Client: The target is A-type ATP synthase subunit E from Methanomicrobiales.

Target sequence: MGLEVVVDEIKAKGDREAAAIKAAAEAQAKEIVNEANLRANEIRLAAEKDADTQADRIMIREVASANLVVKRDFLNAQKELLDKVYTSAAEEIANLPADVHAKAVRELLKESAKQIKAGVVFTNARDEKAAKEAISGLKTLSGFTFGGITDIAGGVVVQSTDGQLTLDFSYQTFMGEVWETSLKDASEILFG

Starting nanobody, numbered sequentially along the chain: QVQLQESGGGLVQPGGSLRLSCAASGFTFKFPYMYWVRQAPEKGLEWVSTIDPYNGNAYYKDSVKGRFTVSRDNAKNTLYLQMNSLKPEDAAQYYCAKKDKVGFIIDYESLDYDYRGQGTQVTVSS

This is the structural model for those sequences.
Amino acid sequence: MGLEVVVDEIKAKGDREAAAIKAAAEAQAKEIVNEANLRANEIRLAAEKDADTQADRIMIREVASANLVVKRDFLNAQKELLDKVYTSAAEEIANLPADVHAKAVRELLKESAKQIKAGVVFTNARDEKAAKEAISGLKTLSGFTFGGITDIAGGVVVQSTDGQLTLDFSYQTFMGEVWETSLKDASEILFG
Amino acid sequence: QVQLQESGGGLVQPGGSLRLSCAASGFTFKFPYMYWVRQAPEKGLEWVSTIDPYNGNAYYKDSVKGRFTVSRDNAKNTLYLQMNSLKPEDAAQYYCAKKDKVGFIIDYESLDYDYRGQGTQVTVSS
Repeated sequence: MGLEVVVDEIKAKGDREAAAIKAAAEAQAKEIVNEANLRANEIRLAAEKDADTQADRIMIREVASANLVVKRDFLNAQKELLDKVYTSAAEEIANLPADVHAKAVRELLKESAKQIKAGVVFTNARDEKAAKEAISGLKTLSGFTFGGITDIAGGVVVQSTDGQLTLDFSYQTFMGEVWETSLKDASEILFG
Repeated sequence: QVQLQESGGGLVQPGGSLRLSCAASGFTFKFPYMYWVRQAPEKGLEWVSTIDPYNGNAYYKDSVKGRFTVSRDNAKNTLYLQMNSLKPEDAAQYYCAKKDKVGFIIDYESLDYDYRGQGTQVTVSS
């Protein structure tokens, strides 16, 4: 009599403890699954938002690219017209009388001497004689030598003997500096 | 918005050749002075070559003169640097740069460029 009751109580206690362990494990498993599902949904929503953002960025870039192509084509047409005006002006300056060019060479060499004490002088073929005469005839140019012919429409290019500086007093540089400064005004006059 | 994009770098043996390109946009390409500059590891920026926008005359650092040729194609808005007879000391990051206003004095020691690209790496290994 007493032994059967004790065995039954031990079994019932074991069954209750096993059920409690199982229930706790199931509750913990559900919590893990729920947390994983919440995390997966957060990742999915973030990915969708990132994809939408990237799609918007792509569209903005494509519109900007198309606008740049149109702007480039318009600027190229303006460039062609402005290049023709520039070329015409350069040709007219080059066709000035030889004594005008000779005077320009002399004055530009005098200006060069204010900047550097010694240098090598380059001109076009037309102006070679004027440059050599100025170098030999002007005391302030005693540190200068004639170095040869270069492809300029007029004026002088002077290279310092120490290799640190080049003085570009060519007609093209003068016209380019004026043109760059006046490009906005010229463009407004021509195009609007 | 000015944009300068260099390309054409790579690995080459001593004595080899490379041609660098610089695609330009966002400005009127023919007007500014265009420059090639380089920076070797742990060294400062160094001027390599300049091309005159008005005459097309090219100027070079003495160490590259006769080996490097700068050119520009105004129709394609592209600056080029042909590098021949490359030496280990030419290894550097090469940048395309511009100055809008240089005036009449070209100072090769002045490194105050208005814009500079991202660069292209040139490696010369024996």

Consultant: None of these binders has been made or assayed, so all structures and binding effects are predictions.

Client: What does Y108E do in the binder's CDR3?

Consultant: It is predicted to be deleterious, so the starting design remains the incumbent. Y108 pairs its backbone with target Q164, rests against that residue and hydrogen bonds to target T166. The mutant cannot be placed reliably, but a plausible inference is that a charged glutamate is a poor substitute for the ring and its hydroxyl.

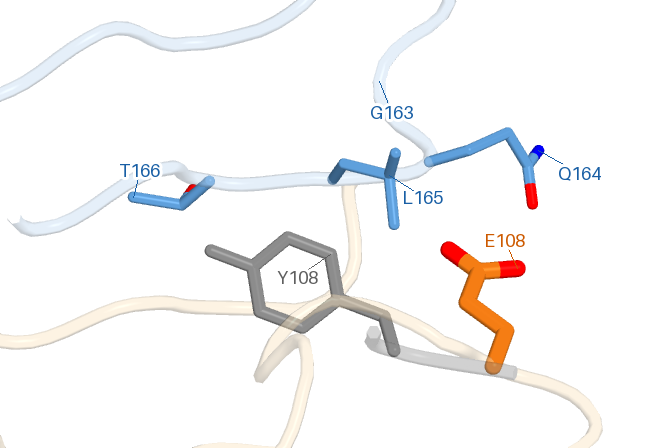
Y108E is overlaid on the earlier pose beside target Q164 and T166, with the old side chain gray, the new one orange and target residues blue. Dashes in these pictures mark polar contacts in a single prediction; the description keeps to bonds found in a majority of the models.

Client: How about Y54H/G103N/F104W, across CDR2 and CDR3?

Consultant: The combination is predicted to be about neutral and is not kept. Y54 lies against target Q172, T173 and G176, whereas H54 meets I152 and hydrogen bonds to D168 and S170. N103 finds no lasting partner, and W104 retains the phenylalanine's contacts except target E177. The binder also shifts, bringing its T28 and F31 onto the target, so gains may offset losses.

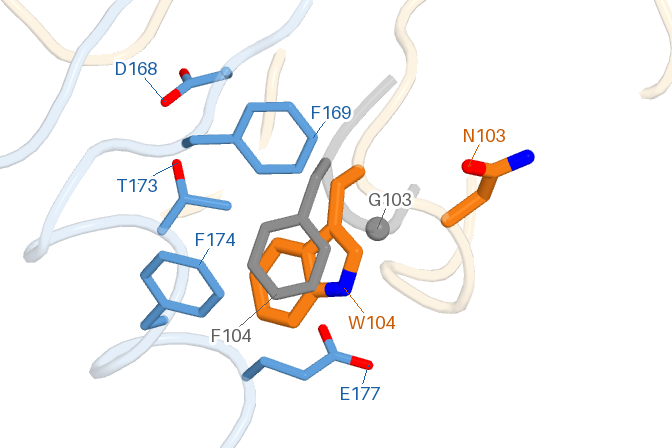
F104W and G103N are shown with target D168, F169, T173, F174 and E177.

Client: And Y33D/F104R/Y108I?

Consultant: The calculation disfavors it, leaving the incumbent unchanged. Binder Y33 only grazes the target, but F104 sits against target F169, T173, F174 and E177, and Y108 engages Q164 and T166. No dependable pose emerges for the mutant. Removing three aromatic rings probably costs packing, though no single mutation can be blamed.

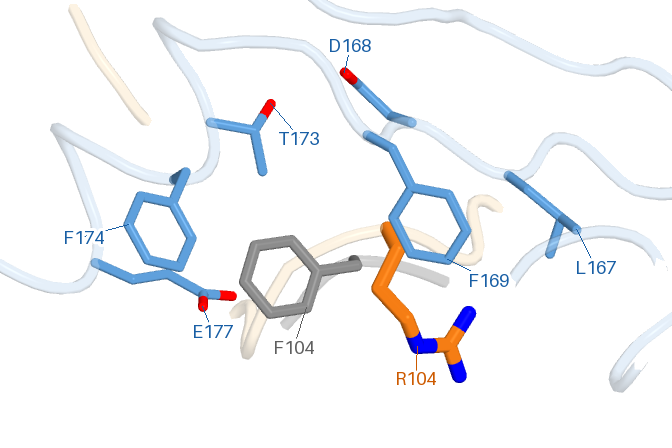
F104R is shown among target residues including F169, F174 and E177.

Client: What happens with N55R/N57G/E109R?

Consultant: The predicted effect is positive, and this becomes the incumbent. In CDR2, position 55 trades hydrogen bonds to target S170 and Q172 for a salt bridge with D151, while G57 gives up only marginal contacts. R109 leans on target Q164, as the glutamate does. The pose moves, settling binder Y33 against target D168. Added positive charge may suit this acidic site, but the three contributions cannot be separated.

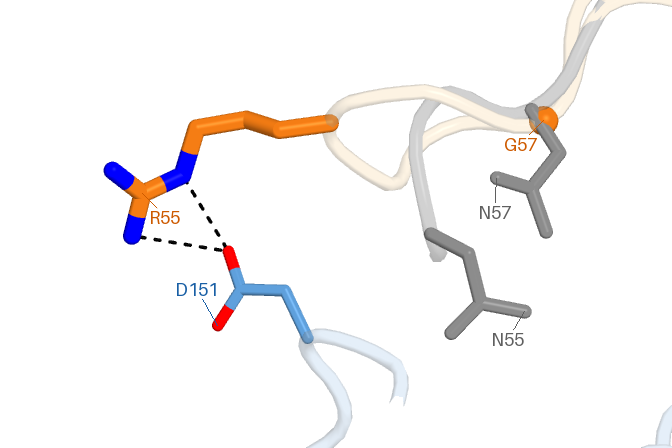
N55R and N57G appear with target D151, the old binder overlaid on the new pose.

Client: What about P32Y/R55N, which changes CDR1 and restores the CDR2 asparagine?

Consultant: This is computed to be favorable, and both mutations carry forward alongside N57G/E109R. Binder P32 has no stable contact, whereas Y32 lies against target E180 and hydrogen bonds to it. N55 gives up the salt bridge but still touches target D151 and bonds to T150. The tyrosine's reach is a plausible source of the gain, although this pair does not isolate it.

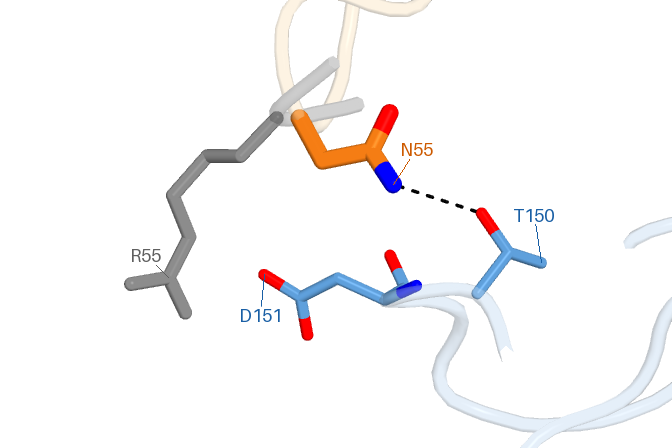
R55N is shown beside target T150 and D151.

Client: How does Y32L/F104V fare?

Consultant: It is predicted to be strongly harmful, and the incumbent stands. L32 has no hydroxyl to offer target E180 and loses that contact. V104 keeps the backbone pairing with target D168 and still meets F169 and F174, but no longer reaches T173 or E177. Both smaller side chains thus withdraw from the same target helix, which may explain the size of the loss.

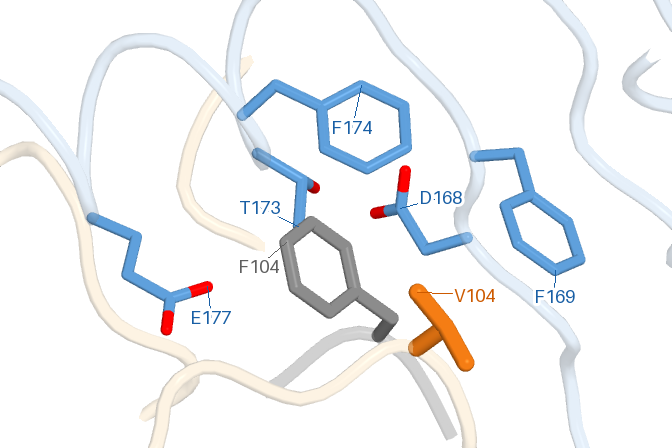
F104V is shown with target D168, F169, T173, F174 and E177.

Client: What does F31V do by itself in CDR1?

Consultant: Its predicted effect is negative, so F31 stays. The phenylalanine spans target Y86, G176, W179 and E180, while valine reaches only G176. Binder T28 picks up a contact with target W179, without making up the difference. This partly aromatic patch appears to need a broad side chain as well as a hydrophobic one.

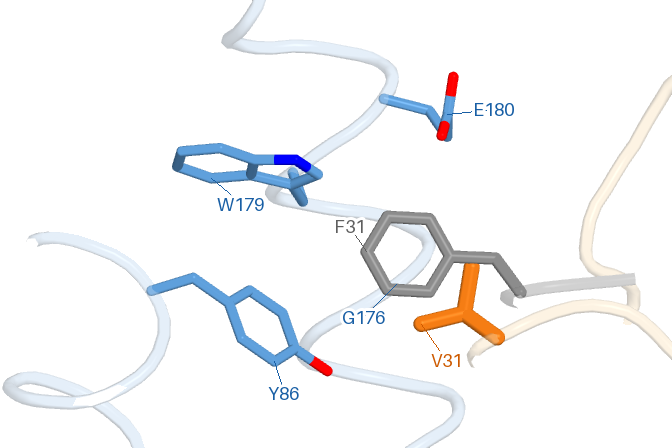
F31V is shown with target Y86, G176, W179 and E180.

Client: And I106S in CDR3?

Consultant: That is heavily disfavored by the calculation and is dropped. Binder I106 pairs backbone to backbone with T166 on a target strand and also packs against it. With serine, the binder's placement becomes uncertain. Serine could make the same backbone bond, so the likely loss is isoleucine's nonpolar bulk or its preference for an extended strand.

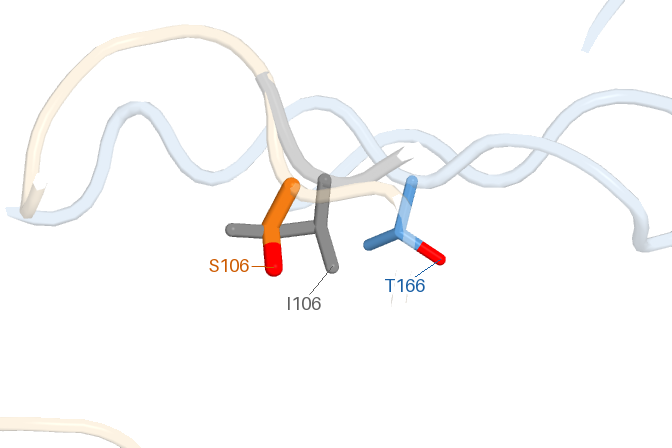
I106S is shown next to target T166.

Client: R109K keeps the positive charge. How does it compare?

Consultant: It is computed to be unfavorable, and R109 remains. Arginine rests on target Q164, which lysine only brushes. Elsewhere, binder Y32 loses its packing on target E180, and binder N55 its bond to T150. Charge alone seems insufficient, perhaps because arginine's flat guanidinium group offers more contact surface.

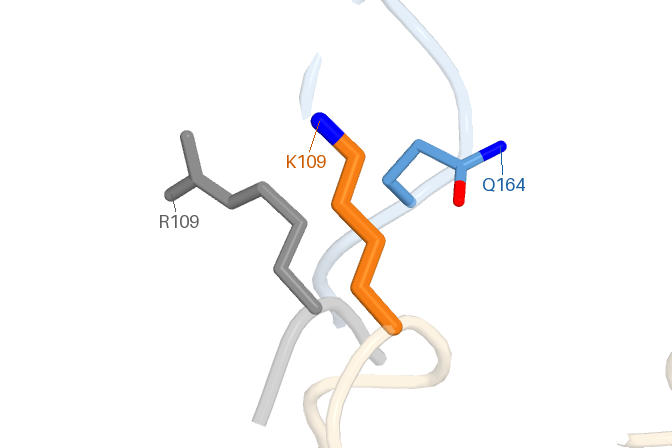
R109K is shown next to target Q164.

Client: What about two leucines in CDR3, F104L/D107L?

Consultant: The pair is predicted to be deleterious and is not adopted. L104 keeps most of the ring's contacts and adds a backbone hydrogen bond to target N67, but loses E177. L107 touches target L165 just as aspartate does. Binder Y59 gains a bond to target Q159, while binder N55 lets go of T150 and D151, so the cost may be spread across loops.

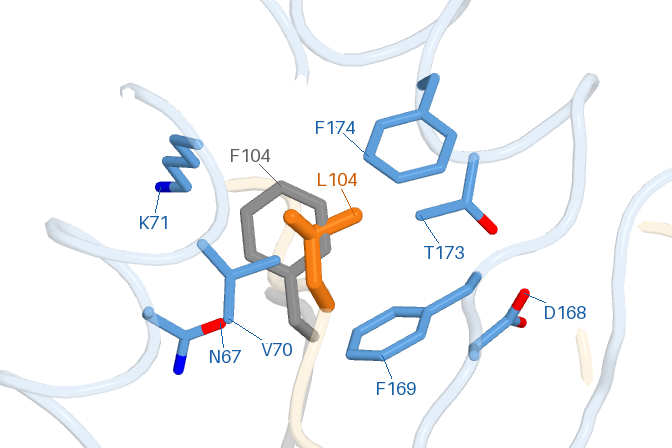
F104L appears with target N67, D168, F169 and F174, the old binder overlaid on the new pose.

Client: What does Y33D do alone?

Consultant: The calculation disfavors it, so the tyrosine stays. In the incumbent, this CDR1 residue lies against target D168 and hydrogen bonds to it. The mutant puts a negative charge beside that carboxylate, probably turning an attraction into a repulsion. Binder Y54 gains a bond to the backbone of target Q172, but binder N55 again loses its contacts.

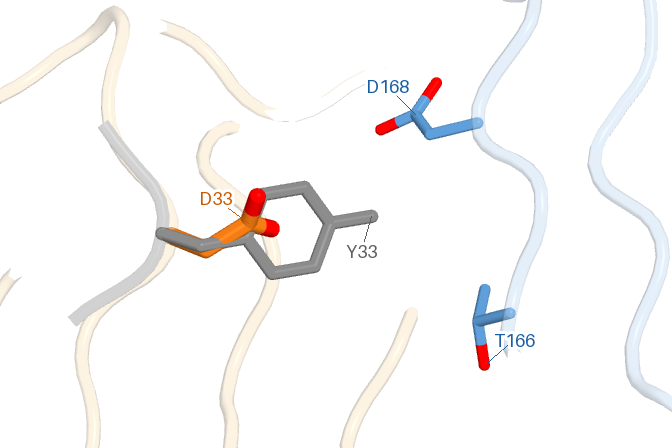
Y33D is shown with target T166 and D168.

Client: How about F31R/Y32W/I106F?

Consultant: The predicted effect is large and negative, and none of it is kept. R31 retains only Y86 of its target patch, and W32 fails to hold target E180. F106 preserves the contacts with target T166. Some contacts form elsewhere and others break, including the bond from binder T28 to E180. A loosened CDR1 is a reasonable explanation, though F106 may contribute too.

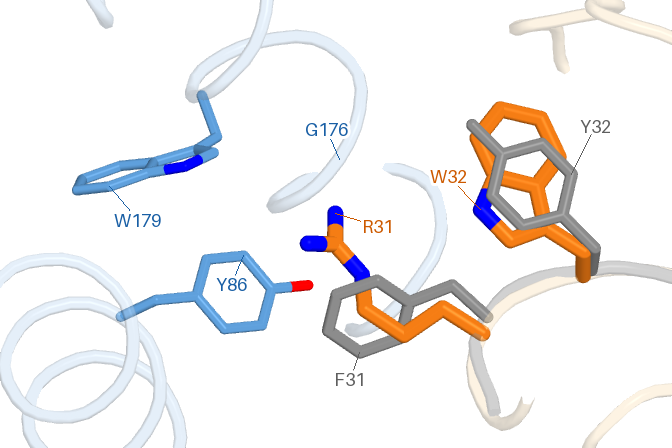
F31R and Y32W appear with target Y86, G176 and W179, the old binder overlaid on the new pose.

Client: And Y32K/I105Y?

Consultant: This mutant is predicted to be harmful, so the incumbent holds. Despite its complementary charge, K32 hardly engages target E180. In CDR3, I105 nestles against target Q115, L165 and L167; tyrosine adds a hydrogen bond to Q115 but leaves L165, as does binder D107. The new bond apparently cannot repay the combined losses.

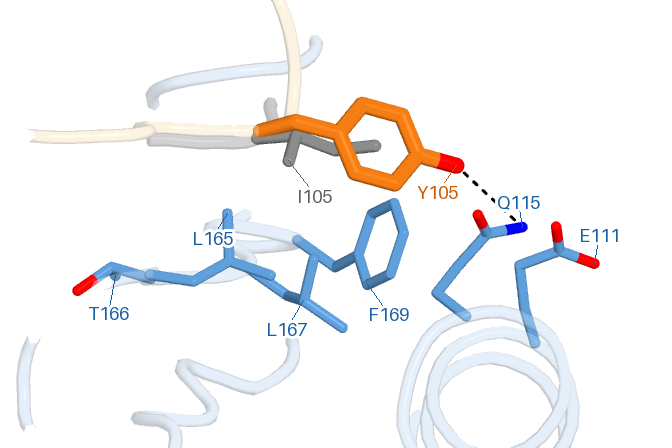
I105Y is shown among target residues including Q115, L165 and L167.

Client: What does F104H do?

Consultant: It is predicted to be beneficial and joins the incumbent. H104 preserves the backbone pairing with target D168 and the packing against F169, T173 and F174. It adds another hydrogen bond to the D168 backbone, and one to target E177, which phenylalanine merely touches. Histidine seems to suit this mixed site by offering a flat ring to the aromatic residues and nitrogens to the polar groups.

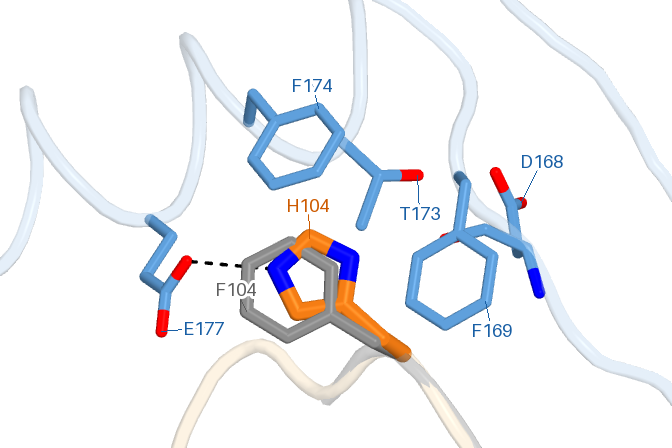
F104H is shown with target D168, F169, T173, F174 and E177.

Client: What comes of K30R/H104F?

Consultant: It is computed to be unfavorable, so K30 and H104 remain. In CDR1, R30 forms a salt bridge with target D83, which lysine only skims. However, F104 forfeits histidine's extra hydrogen bonds, and binder F31, Y59 and I105 each lose a packing contact. The result fits the preference for histidine and leaves the effect of K30R alone unknown.

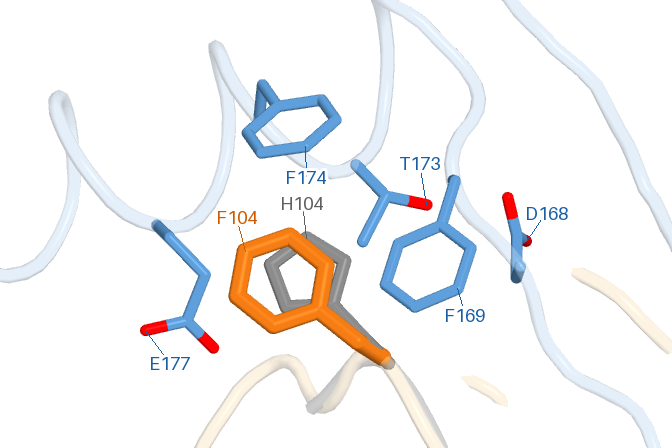
H104F is shown beside target D168, F169, T173, F174 and E177.

Client: How does I106Q/D107W compare?

Consultant: The calculation disfavors it, and it is set aside. Q106 holds the backbone bond to target T166 but loses isoleucine's packing there. W107 touches target Q164 as well as L165, and binder Y108 gains G163, while binder I105 slips off L165. As with serine, a polar residue at 106 may be the problem, but the tryptophan could share responsibility.

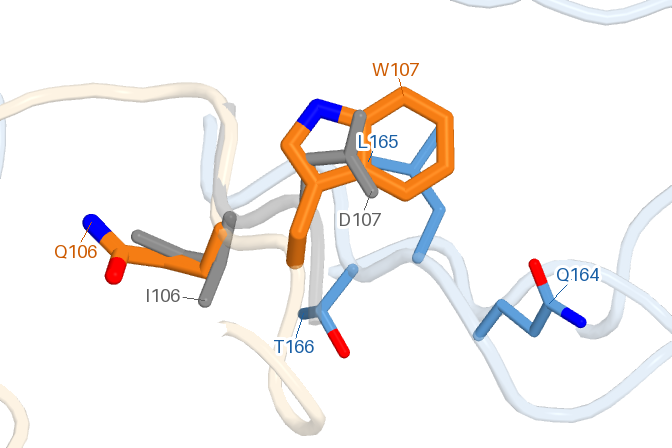
I106Q and D107W are shown with target Q164, L165 and T166.

Client: What about G56S/Y108K/R109L?

Consultant: It is predicted to be severely deleterious, leaving the incumbent in place. In CDR2, S56 gains contacts with target T150 and D151, and in CDR3, L109 still meets target Q164. K108 keeps its hold on Q164 and bonds to the backbone of target G163, but loses tyrosine's contacts with L165 and T166. That loss is a plausible cause, since every mutant replacing Y108 fares worse.

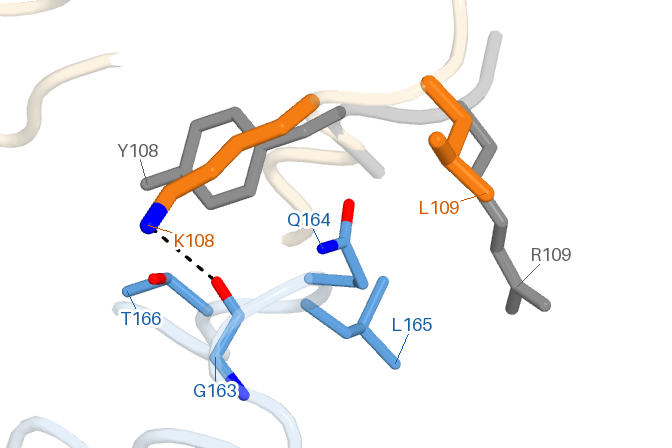
Y108K and R109L are shown with target G163, Q164, L165 and T166.

Client: And T28G/R109E?

Consultant: The predicted effect is negative, so neither mutation is kept. In CDR1, T28 hydrogen bonds to target E180, and glycine does so through its backbone. E109 makes only glancing contact with target Q164, and binder I105 loses target L165. This is consistent with a preference for arginine at 109, although glycine's flexibility may also cost something.

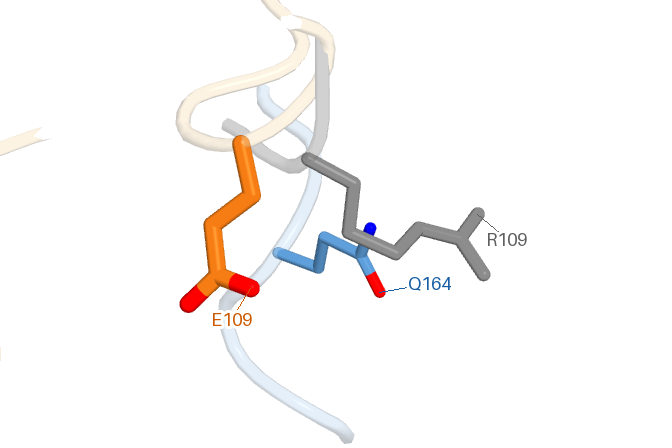
R109E is shown beside target Q164.

Client: Which design is best overall?

Consultant: The incumbent carrying P32Y/N57G/F104H/E109R is strongly favored by the calculation over the start, with moderate confidence in its predicted interface.

Its sequence is: QVQLQESGGGLVQPGGSLRLSCAASGFTFKFYYMYWVRQAPEKGLEWVSTIDPYNGGAYYKDSVKGRFTVSRDNAKNTLYLQMNSLKPEDAAQYYCAKKDKVGHIIDYRSLDYDYRGQGTQVTVSS

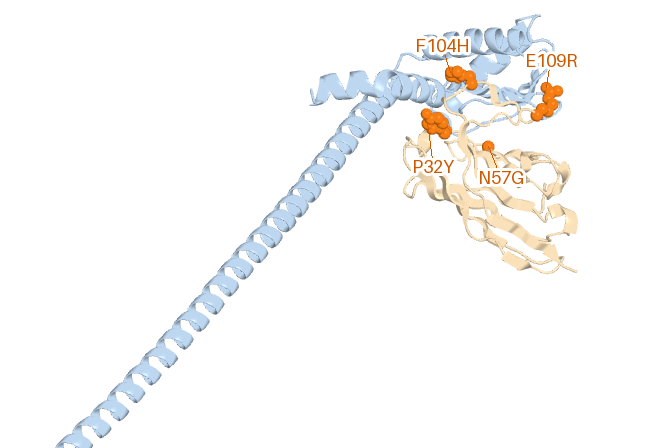
The final complex shows the target in pale blue and the binder in pale orange, with side chains that differ from the start as orange spheres.

Client: What does this target want from a binder?

Consultant: The predictions favor a CDR3 running along the target strand, with binder positions 104, 106 and 108 pairing their backbones with D168, T166 and Q164. They prefer histidine at 104, combining ring packing with hydrogen bonds, branched nonpolar isoleucine at 106, and tyrosine at 108. Binder I105 covers target L165 and L167, and arginine at 109 is preferred to lysine beside target Q164.

In CDR1, they favor a broad aromatic at 31 against target Y86 and W179, and tyrosines at 32 and 33 bonding to target E180 and D168, though the evidence for 32 comes only from combined mutations. Binder T28, Y54 and Y59 supply further modelled hydrogen bonds.

They disfavor shrinking the side chain at 31, serine at 106, and acids at 33 or 108. Even a new salt bridge or hydrogen bond is not predicted to help when it comes with the loss of these central contacts.